Biochemist: The target is a cyclic nucleotide-binding domain-containing protein from Chryseobacterium: MISETYLRSYGAIEKNYKKASLIFSVGSLQENYYQIIEGIVKLSFSGLDERDKTFKLLRKGECISLYSIFVEMPLLHNALTITDCSIMIMSKKCFFKMIM

The starting antibody Fv, with heavy (HC) and light (LC) chains each numbered sequentially, is: VH: QVQLVQSGAEVKKPGASVKVSCKASGYNITYYPINWMRQAPGQGLEWMGWIIKYVNSTTYADKFQGRVTFTLDTSISTAYMELSRLRSDDTAVYYCARGLDYYGFIFAYWGQGTLVTVSS VL: DVVMTQSPLSLPVTLGQPASISCRSSQSLVLKFIPGPLHWYLQKPGQSPQLLIYLVSSRYSGVPDRFSGSGSGTDFTLKISRVEAEDVGVYYCMQVMKLPFTFGQGTKLEIK

Backbone model:
């Protein structure tokens, strides 16, 4: 994944999340790039029967919902921390400057 | 196993409408985008748009805006594409497709296609 | 709209020989640090398209390793190291970076 030093040079900040925190919710537009520095994040659906269904676990170095940012699709899942996490966050604008 | 099975071929006159169905099995269509493409005879592929129920998001390519409608009936796991005010240049094979996992746009699963012929 | 231009449009190939298909985008699809969202499909005669390569160079499950993809700037290439009879059909590149999503015109691969 992208080095932390490089991300910071383009304006990324590190944010700490307690276990069981919501990073983003289904249906919102993605406005930030997210890369896991430490911890485990789950991606889940809020099912129509109100049960939370986990479909993916993400770990250190992985990006959260990377390609949705390009097409302005509403996010298709919740992102919740399973552990205490440290996550690098960069605005969409800065991210596009960095990768384009 | 993910499968998409489309309705049969249709012949229409100019000015009519057509509604193509796409029945999904092996997954819950609520949670994944369905994309629609078409292919005129002897021509390439053209993307028409997507629908995803879970977040109430529907997008139409500008070319079809105002003439195409995507709907879903989750009780029978079926997606629909309706194209109105048909013209002869709407003659094409119409495809539904689902992406790999939740990303949505790496089309790993395709319906078999539905030929729509528009002629006087 | 991002225009995807394929060449050649017709590609007759001798069995066992290599083949190369070019796809050029009217706008850059190259991204630093992550693969561009450019995919390759094969449509065999009488069939629906099938996924071959996604994100420039990743082979989809079950696709033989004689298929490879690469790209730089606006130029992308699909290579077949040794063409087999089952490879006959029309090859399409597709970009899914900007709406509307667009395909190349197709390259018809035939055995001569």
């Amino acid at each position: 994944m992208i080095s932390e030093t490089y991300l910071r040079s383009y304006g990324a900040i590190e944010k700490n999340y307690k276990k069981a925190s919501l990073i983003f919710s289904v249906g919102s537009l993605q406005e930030n790039y997210y890369q896991i520095i430490e911890g485990i994040v789950k991606l889940s659906f809020s099912g129509l029967d109100e049960r939370d269904k986990t479909f993916k676990l993400l770990r250190k170095g992985e990006c959260i919902s990377l390609y949705s940012i390009f097409v302005e699709m509403p996010l298709l899942h919740n992102a919740l921390t399973i552990t205490d996490c440290s996550i690098m966050i960069m605005s969409k604008k800065c991210f596009f400057k960095m990768i384009m | 196993q993910v499968q998409l099975v489309q309705s049969g071929a249709e012949v229409k006159k100019p000015g009519a409408s057509v509604k193509v169905s796409c029945k999904a099995s092996g997954y819950n269509i609520t949670y994944y985008p369905i994309n629609w493409m078409r292919q005129a005879p002897g021509q390439g592929l053209e993307w028409m748009g997507w629908i995803i129920k879970y977040v109430n998001s529907t997008t139409y390519a500008d070319k079809f805006q105002g003439r195409v409608t995507f709907t879903l009936d989750t009780s029978i796991s079926t997606a629909y594409m309706e194209l109105s005010r048909l013209r002869s240049d709407d003659t094409a094979v119409y495809y539904c497709a689902r992406g790999l996992d939740y990303y949505g746009f790496i089309f790993a699963y395709w319906g078999q296609g539905t030929l729509v012929t528009v002629s006087s | 709209d991002v225009v995807m231009t394929q060449s050649p449009l017709s590609l007759p190939v001798t069995l066992g020989q290599p083949a190369s298909i070019s796809c050029r985008s009217s706008q850059s699809l190259v991204l630093k640090f992550i693969p561009g969202p450019l995919h390759w499909y094969l449509q065999k005669p009488g069939q629906s398209p099938q996924l071959l390569i996604y994100l420039v160079s990743s082979r989809y499950s079950g696709v033989p390793d004689r298929f490879s993809g690469s790209g730089s700037g606006t130029d992308f290439t699909l290579k077949i190291s040794r063409v087999e009879a089952e490879d006959v059909g029309v090859y399409y590149c597709m970009q899914v970076m900007k709406l509307p999503f667009t395909f190349g015109q197709g390259t018809k691969l035939e055995i001569k």

Structural biologist: All structures and outcomes here are computed predictions, plausible but unverified by measurement.

Biochemist: With phenylalanine in place of LC Ile34 and serine in place of LC Pro35, is predicted binding stronger or weaker?

Structural biologist: Neither, about on par, so the start remains the parent sequence. Phe34 keeps target Leu66 and trades Phe70 for Met1, Ile2, Tyr33, Phe95 and Ile99, without evident benefit. Ser35 preserves the backbone hydrogen bond to target Tyr67.

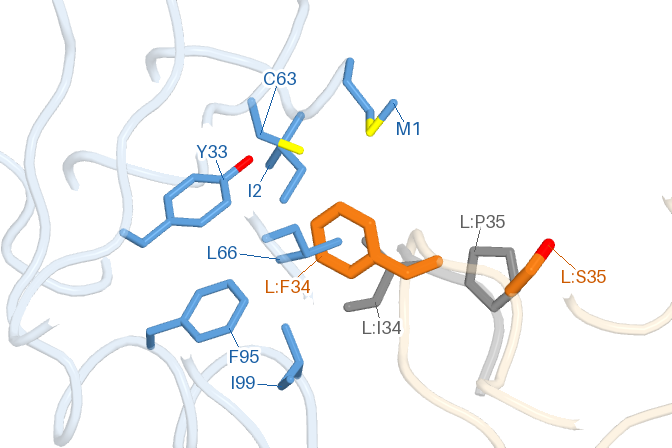
Phenylalanine at LC 34 and serine at LC 35, with old side chains gray, new ones orange, and target residues including Ile2, Leu66 and Phe95 blue. Throughout, dashed lines are the polar contacts of just the one model drawn; the text counts only contacts that most of the models share.

Biochemist: True or false: valine in place of HC Ile52 and lysine in place of HC Tyr54 would boost predicted affinity.

Structural biologist: True, it rises, and this becomes the parent sequence. The smaller Val52 still meets target Leu76. Lys54 keeps target Val26 but gives up Leu76 and Ser46, including a hydrogen bond. Those losses don't explain the gain.

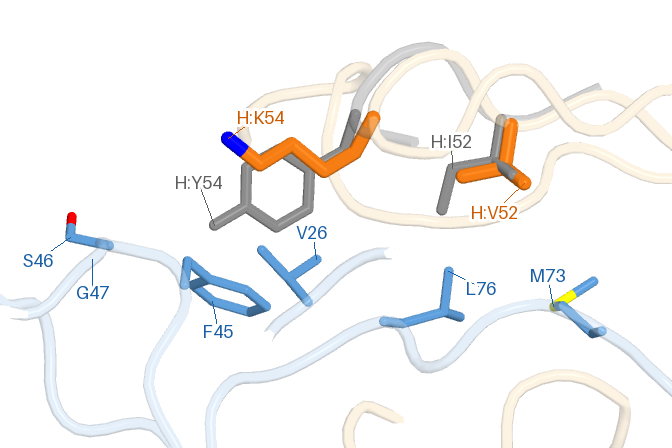
Lysine at HC 54 and valine at HC 52, with target Val26, Ser46 and Leu76.

Biochemist: Does asparagine in place of HC Val52, with phenylalanine in place of LC Leu55, enhance modelled affinity?

Structural biologist: No, it is greatly diminished. Asn52 still touches target Leu76, and Phe55 retains target Tyr67. A polar amide may suit leucine poorly, or the ring may fit badly; the trial cannot separate them.

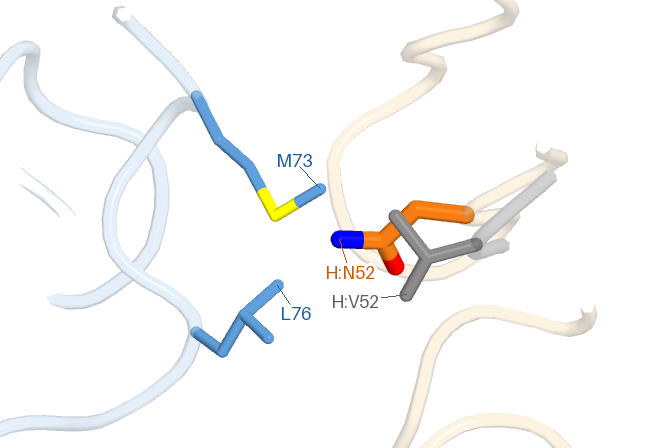
Asparagine at HC 52, with target Met73 and Leu76.

Biochemist: How does lysine in place of HC Tyr31, plus glutamate in place of LC Lys32, compare with the parent sequence?

Structural biologist: Its predicted affinity falls far short. Previously Tyr31 lay against target Phe45, and Lys32 met target Ile99 through packing and a backbone hydrogen bond. The variant cannot be placed reliably, so its contacts are unknown.

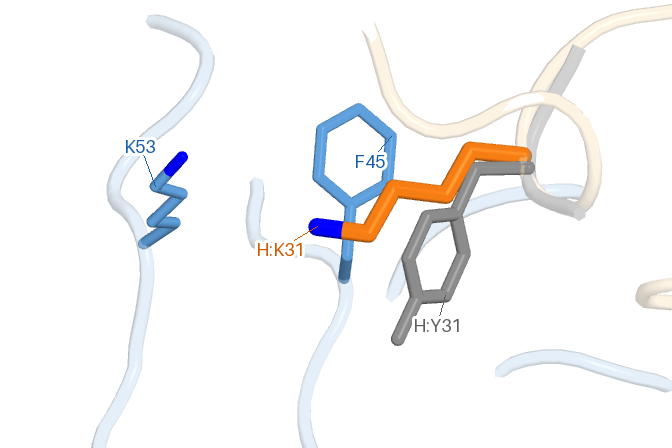
Lysine at HC 31, overlaid on the parent sequence's pose, with target Phe45 and Lys53.

Biochemist: Do phenylalanine in place of HC Tyr32 and threonine in place of LC Ile34 tighten or loosen the modelled complex?

Structural biologist: They loosen it. Phe32 keeps target Phe45, while Thr34 holds target Leu66 but loses Phe70. LC Met97 picks up that ring, and LC Lys32 loses its backbone bond to target Ile99. Threonine may be too small and polar for this greasy patch.

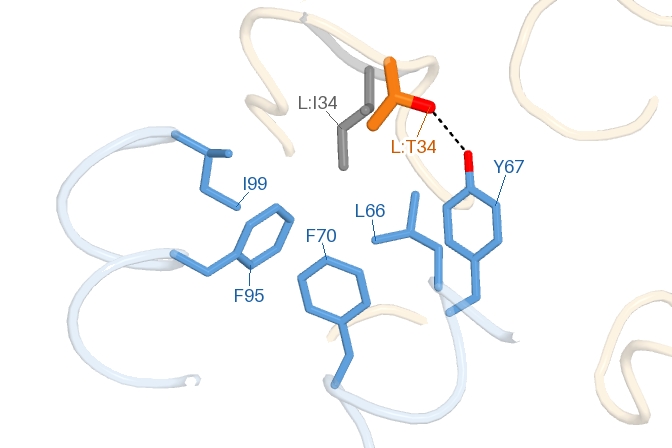
Threonine at LC 34, with target Leu66, Tyr67 and Phe70.

Biochemist: Is a variant with arginine in place of LC Lys32 and asparagine in place of LC Pro35 a stronger or weaker predicted binder?

Structural biologist: Neither, roughly equal. Arg32 preserves the contacts with target Ile99 and adds a hydrogen bond to the Met98 backbone. Asn35 still bonds to target Tyr67 through its own backbone, which needs no proline.

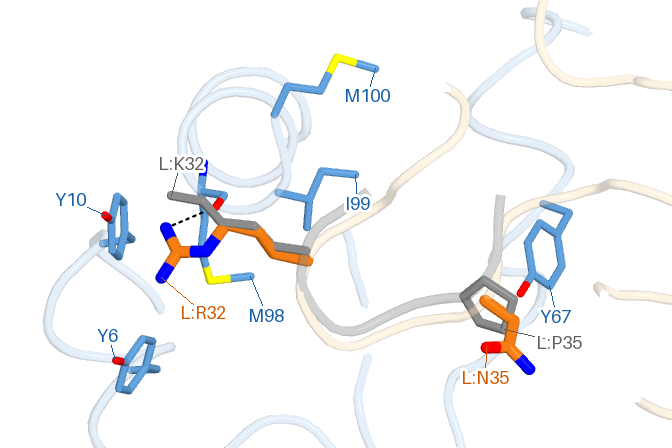
Arginine at LC 32 and asparagine at LC 35, with target Tyr67, Met98 and Ile99.

Biochemist: True or false: tyrosine in place of LC Leu31 and arginine in place of LC Pro35 would raise computed affinity.

Structural biologist: False; it stays level. Tyr31 covers the same target Phe70, Ile99 and Met100, and Arg35 keeps the backbone bond to target Tyr67. HC Tyr102 and Tyr103 shift their contacts without apparent advantage.

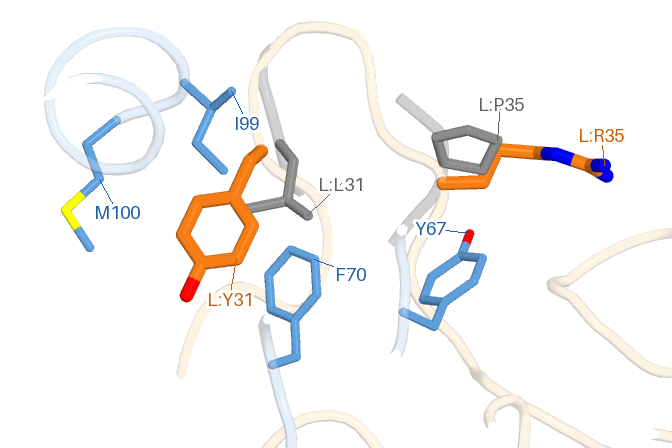
Tyrosine at LC 31 and arginine at LC 35, with target Tyr67, Phe70 and Ile99.

Biochemist: Is predicted affinity enhanced by methionine in place of both HC Val52 and LC Lys32?

Structural biologist: No, sharply diminished. Met52 retains target Leu76, but HC Val55 loses it. Met32 loses the backbone bond and only grazes target Tyr6, Met98 and Ile99, while LC Ile34 leaves target Phe70. Both regions are disturbed, so either mutation could be responsible.

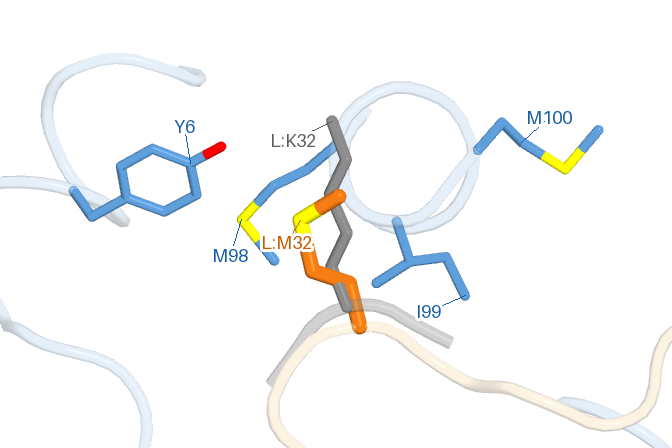
Methionine at LC 32, with target Tyr6, Met98 and Ile99.

Biochemist: How does tyrosine in place of HC Phe105, with valine in place of LC Met97, compare in expected affinity?

Structural biologist: It falls short of the parent sequence. Tyr105 keeps target Val71, exchanges Met73 for Tyr67, and hydrogen-bonds to the Tyr67 and Ser68 backbones. Those bonds may not repay stripping water from the hydroxyl. LC 97 makes only glancing contact either way.

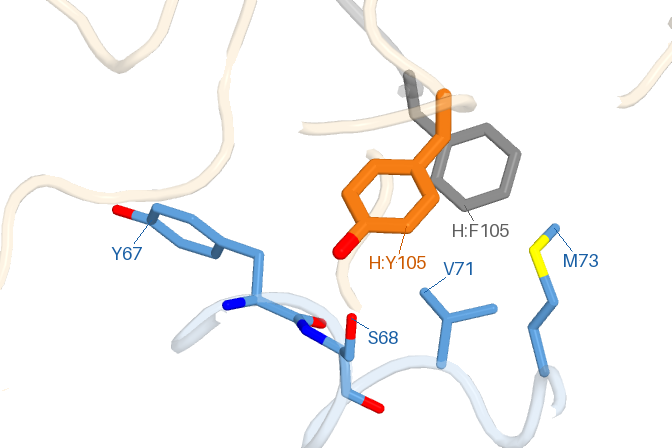
Tyrosine at HC 105, with target Tyr67, Ser68, Val71 and Met73.

Biochemist: In the model, do tryptophan in place of HC Tyr31 and valine in place of LC Lys32 tighten or loosen the complex?

Structural biologist: They loosen it. Trp31 still rests on target Phe45, but Val32 loses target Ile99 and finds no stable partner. LC Ile34 also loses target Phe70. Branched valine may reshape that loop, though tryptophan could contribute to the decline.

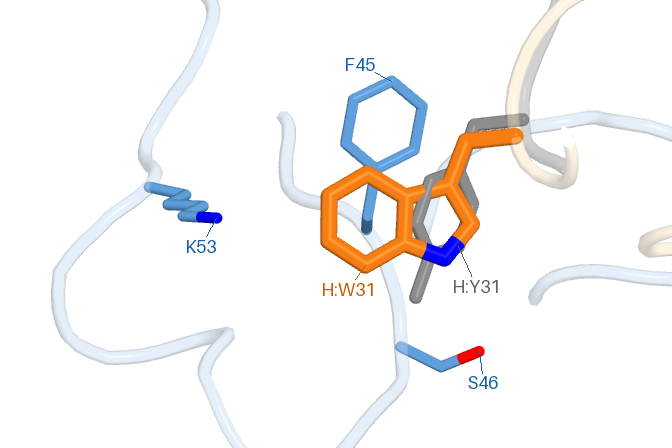
Tryptophan at HC 31, with target Phe45, Ser46 and Lys53.

Biochemist: With glycine in place of HC Phe105 and histidine in place of LC Phe33, is computed binding stronger or weaker?

Structural biologist: Weaker. Glycine has no side chain to replace the ring against target Val71 and Met73, a plausible cause. His33 keeps target Ile2 and Tyr6, although its greater polarity may also cost something.

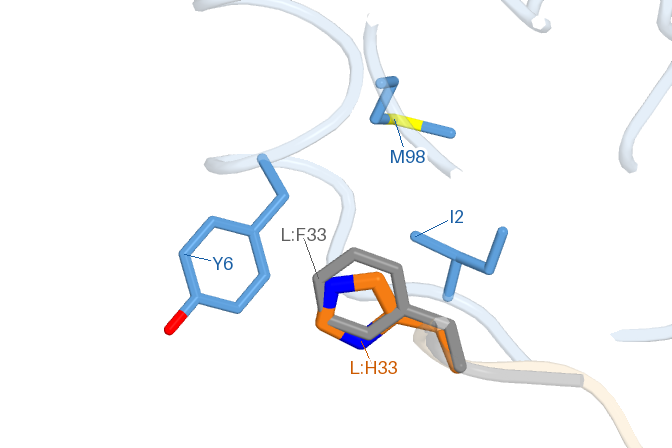
Histidine at LC 33, with target Ile2, Tyr6 and Met98.

Biochemist: True or false: phenylalanine in place of HC Tyr32 and serine in place of LC Leu31 would boost modelled affinity.

Structural biologist: False; it holds about steady. Phe32 slips off target Phe45, which HC Tyr102 picks up. Ser31 loses target Phe70 and Met100 and merely brushes Ile99. Leucine's packing seems dispensable, and tolerance of Phe32 here points to LC Thr34 as the earlier liability.

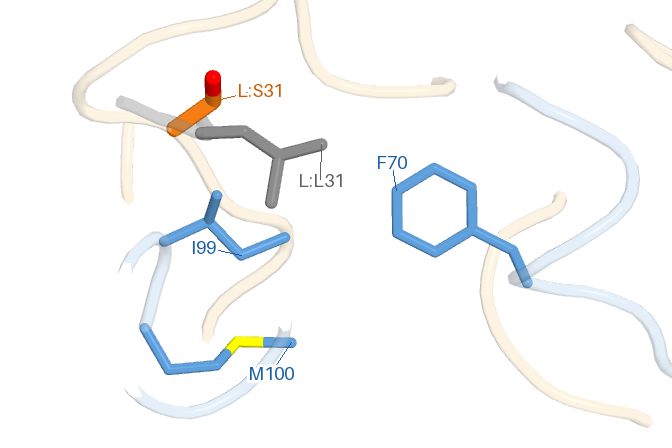
Serine at LC 31, with target Phe70, Ile99 and Met100.

Biochemist: Does phenylalanine in place of HC Tyr102, with glutamine in place of HC Tyr103, enhance predicted affinity?

Structural biologist: Yes, and both join the parent sequence. Phe102 gives up hydrogen bonds to the target's Cys63 and Ser65 backbones, keeps Leu43, Phe55 and Lys56, and adds Ser44, Phe45, Thr54 and His77. Gln103 loses target Tyr67 and has no lasting contact. The ring may settle better without its hydroxyl, but neither mutation is tested alone.

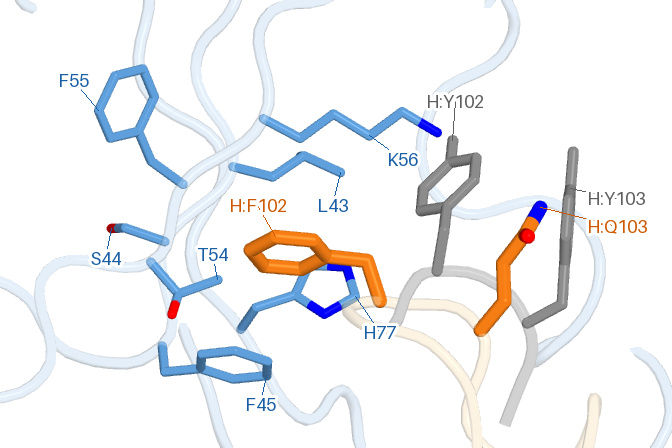
Phenylalanine at HC 102 and glutamine at HC 103, with target Leu43, Phe55, Lys56 and His77.

Biochemist: How do proline in place of HC Gly104 and tyrosine in place of LC Phe33 compare with that parent sequence?

Structural biologist: They outperform it in predicted affinity and are carried forward. Where glycine had no consistent partner, Pro104 meets target Tyr67 and Leu76 and may stiffen the loop. LC Tyr33 keeps target Ile2 and Tyr6. HC Asp101 gains a backbone hydrogen bond to target His77, while LC Lys32 and Pro35 lose their backbone bonds. The credit belongs to the pair.

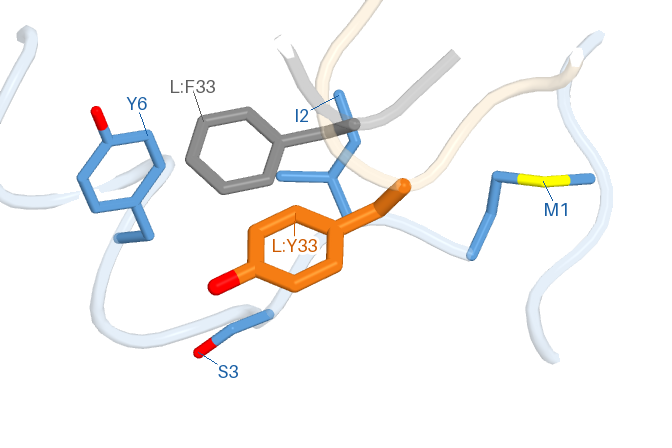
Tyrosine at LC 33, with target Met1, Ile2, Ser3 and Tyr6.

Biochemist: Does isoleucine in place of both HC Phe102 and LC Leu31 tighten or loosen the modelled complex?

Structural biologist: It loosens it. Ile102 keeps target Leu43, Lys56 and His77 but loses Thr54 and Phe55, suggesting it lacks the ring's reach. Ile31 retains target Phe70 and Ile99, although neighbouring LC Lys32 loses its hydrogen bond to target Tyr6.

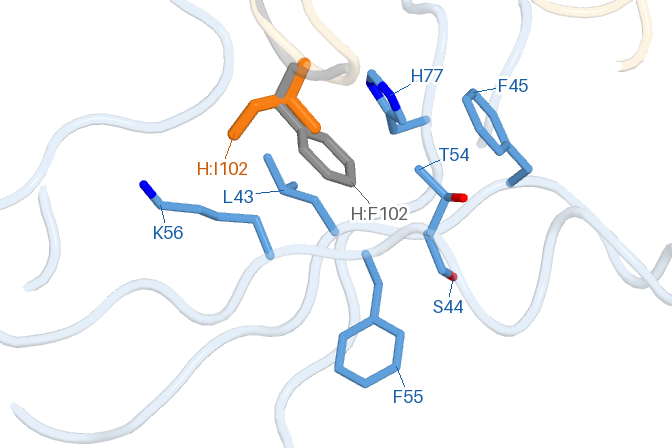
Isoleucine at HC 102, with target Leu43, Thr54, Phe55 and His77.

Biochemist: With tryptophan in place of HC Tyr31 and tyrosine in place of HC Pro33, is predicted binding stronger or weaker?

Structural biologist: Weaker. Trp31 keeps target Phe45 but loses Ser46. HC Tyr33 retains target Met73 and Leu76 and adds a hydrogen bond to the Pro74 backbone. However, HC Pro104 loses target Leu76, and LC Lys32 its bond to target Tyr6. The added bulk may displace neighbouring loops.

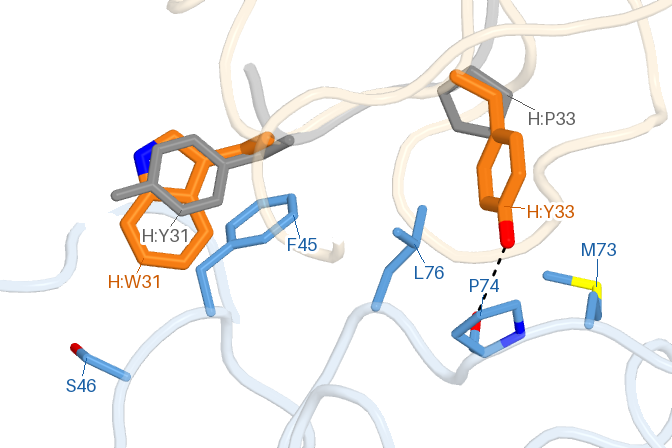
Tyrosine at HC 33 and tryptophan at HC 31, with target Phe45, Met73, Pro74 and Leu76.

Biochemist: Which design ranks highest overall?

Structural biologist: The one combining HC Val52, Lys54, Phe102, Gln103 and Pro104 with LC Tyr33. It is predicted to bind far better than the start, with a confidently modelled interface: VH: QVQLVQSGAEVKKPGASVKVSCKASGYNITYYPINWMRQAPGQGLEWMGWIVKKVNSTTYADKFQGRVTFTLDTSISTAYMELSRLRSDDTAVYYCARGLDFQPFIFAYWGQGTLVTVSS VL: DVVMTQSPLSLPVTLGQPASISCRSSQSLVLKYIPGPLHWYLQKPGQSPQLLIYLVSSRYSGVPDRFSGSGSGTDFTLKISRVEAEDVGVYYCMQVMKLPFTFGQGTKLEIK

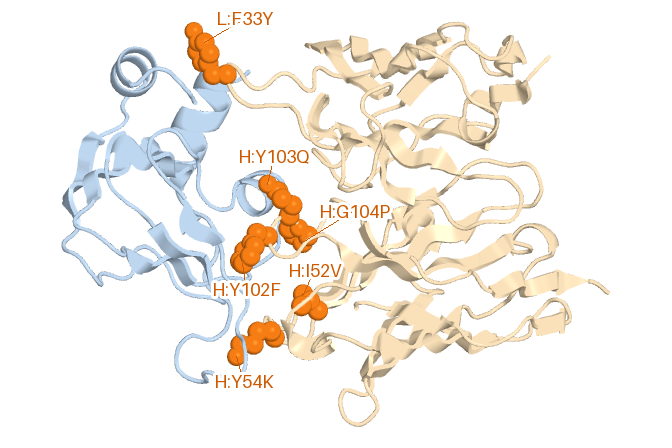
The whole final complex, with the target pale blue, the binder pale orange and side chains differing from the start as orange spheres.

Biochemist: What does this target want from a binder?

Structural biologist: The predictions favor well-fitted hydrophobic packing, though paired mutations make individual preferences inferences. The third HC loop does best with Phe102 against target Leu43 and Phe55, Pro104 against target Tyr67 and Leu76, and Phe105 against target Val71 and Met73. HC 103 needs no ring. Compact HC Pro33 and Val52 suit target Leu76, and HC Tyr31 suits target Phe45.

On the LC, they favor lysine or arginine at 32, tyrosine or phenylalanine at 33 against target Ile2 and Tyr6, and a sizeable hydrophobe at 34 against target Leu66. LC 31 and 35 appear more forgiving.

They disfavor removing the rings at HC 102 or 105, enlarging HC 31 and 33, and putting asparagine or methionine at HC 52. They also argue against sacrificing packing for extra hydrogen bonds.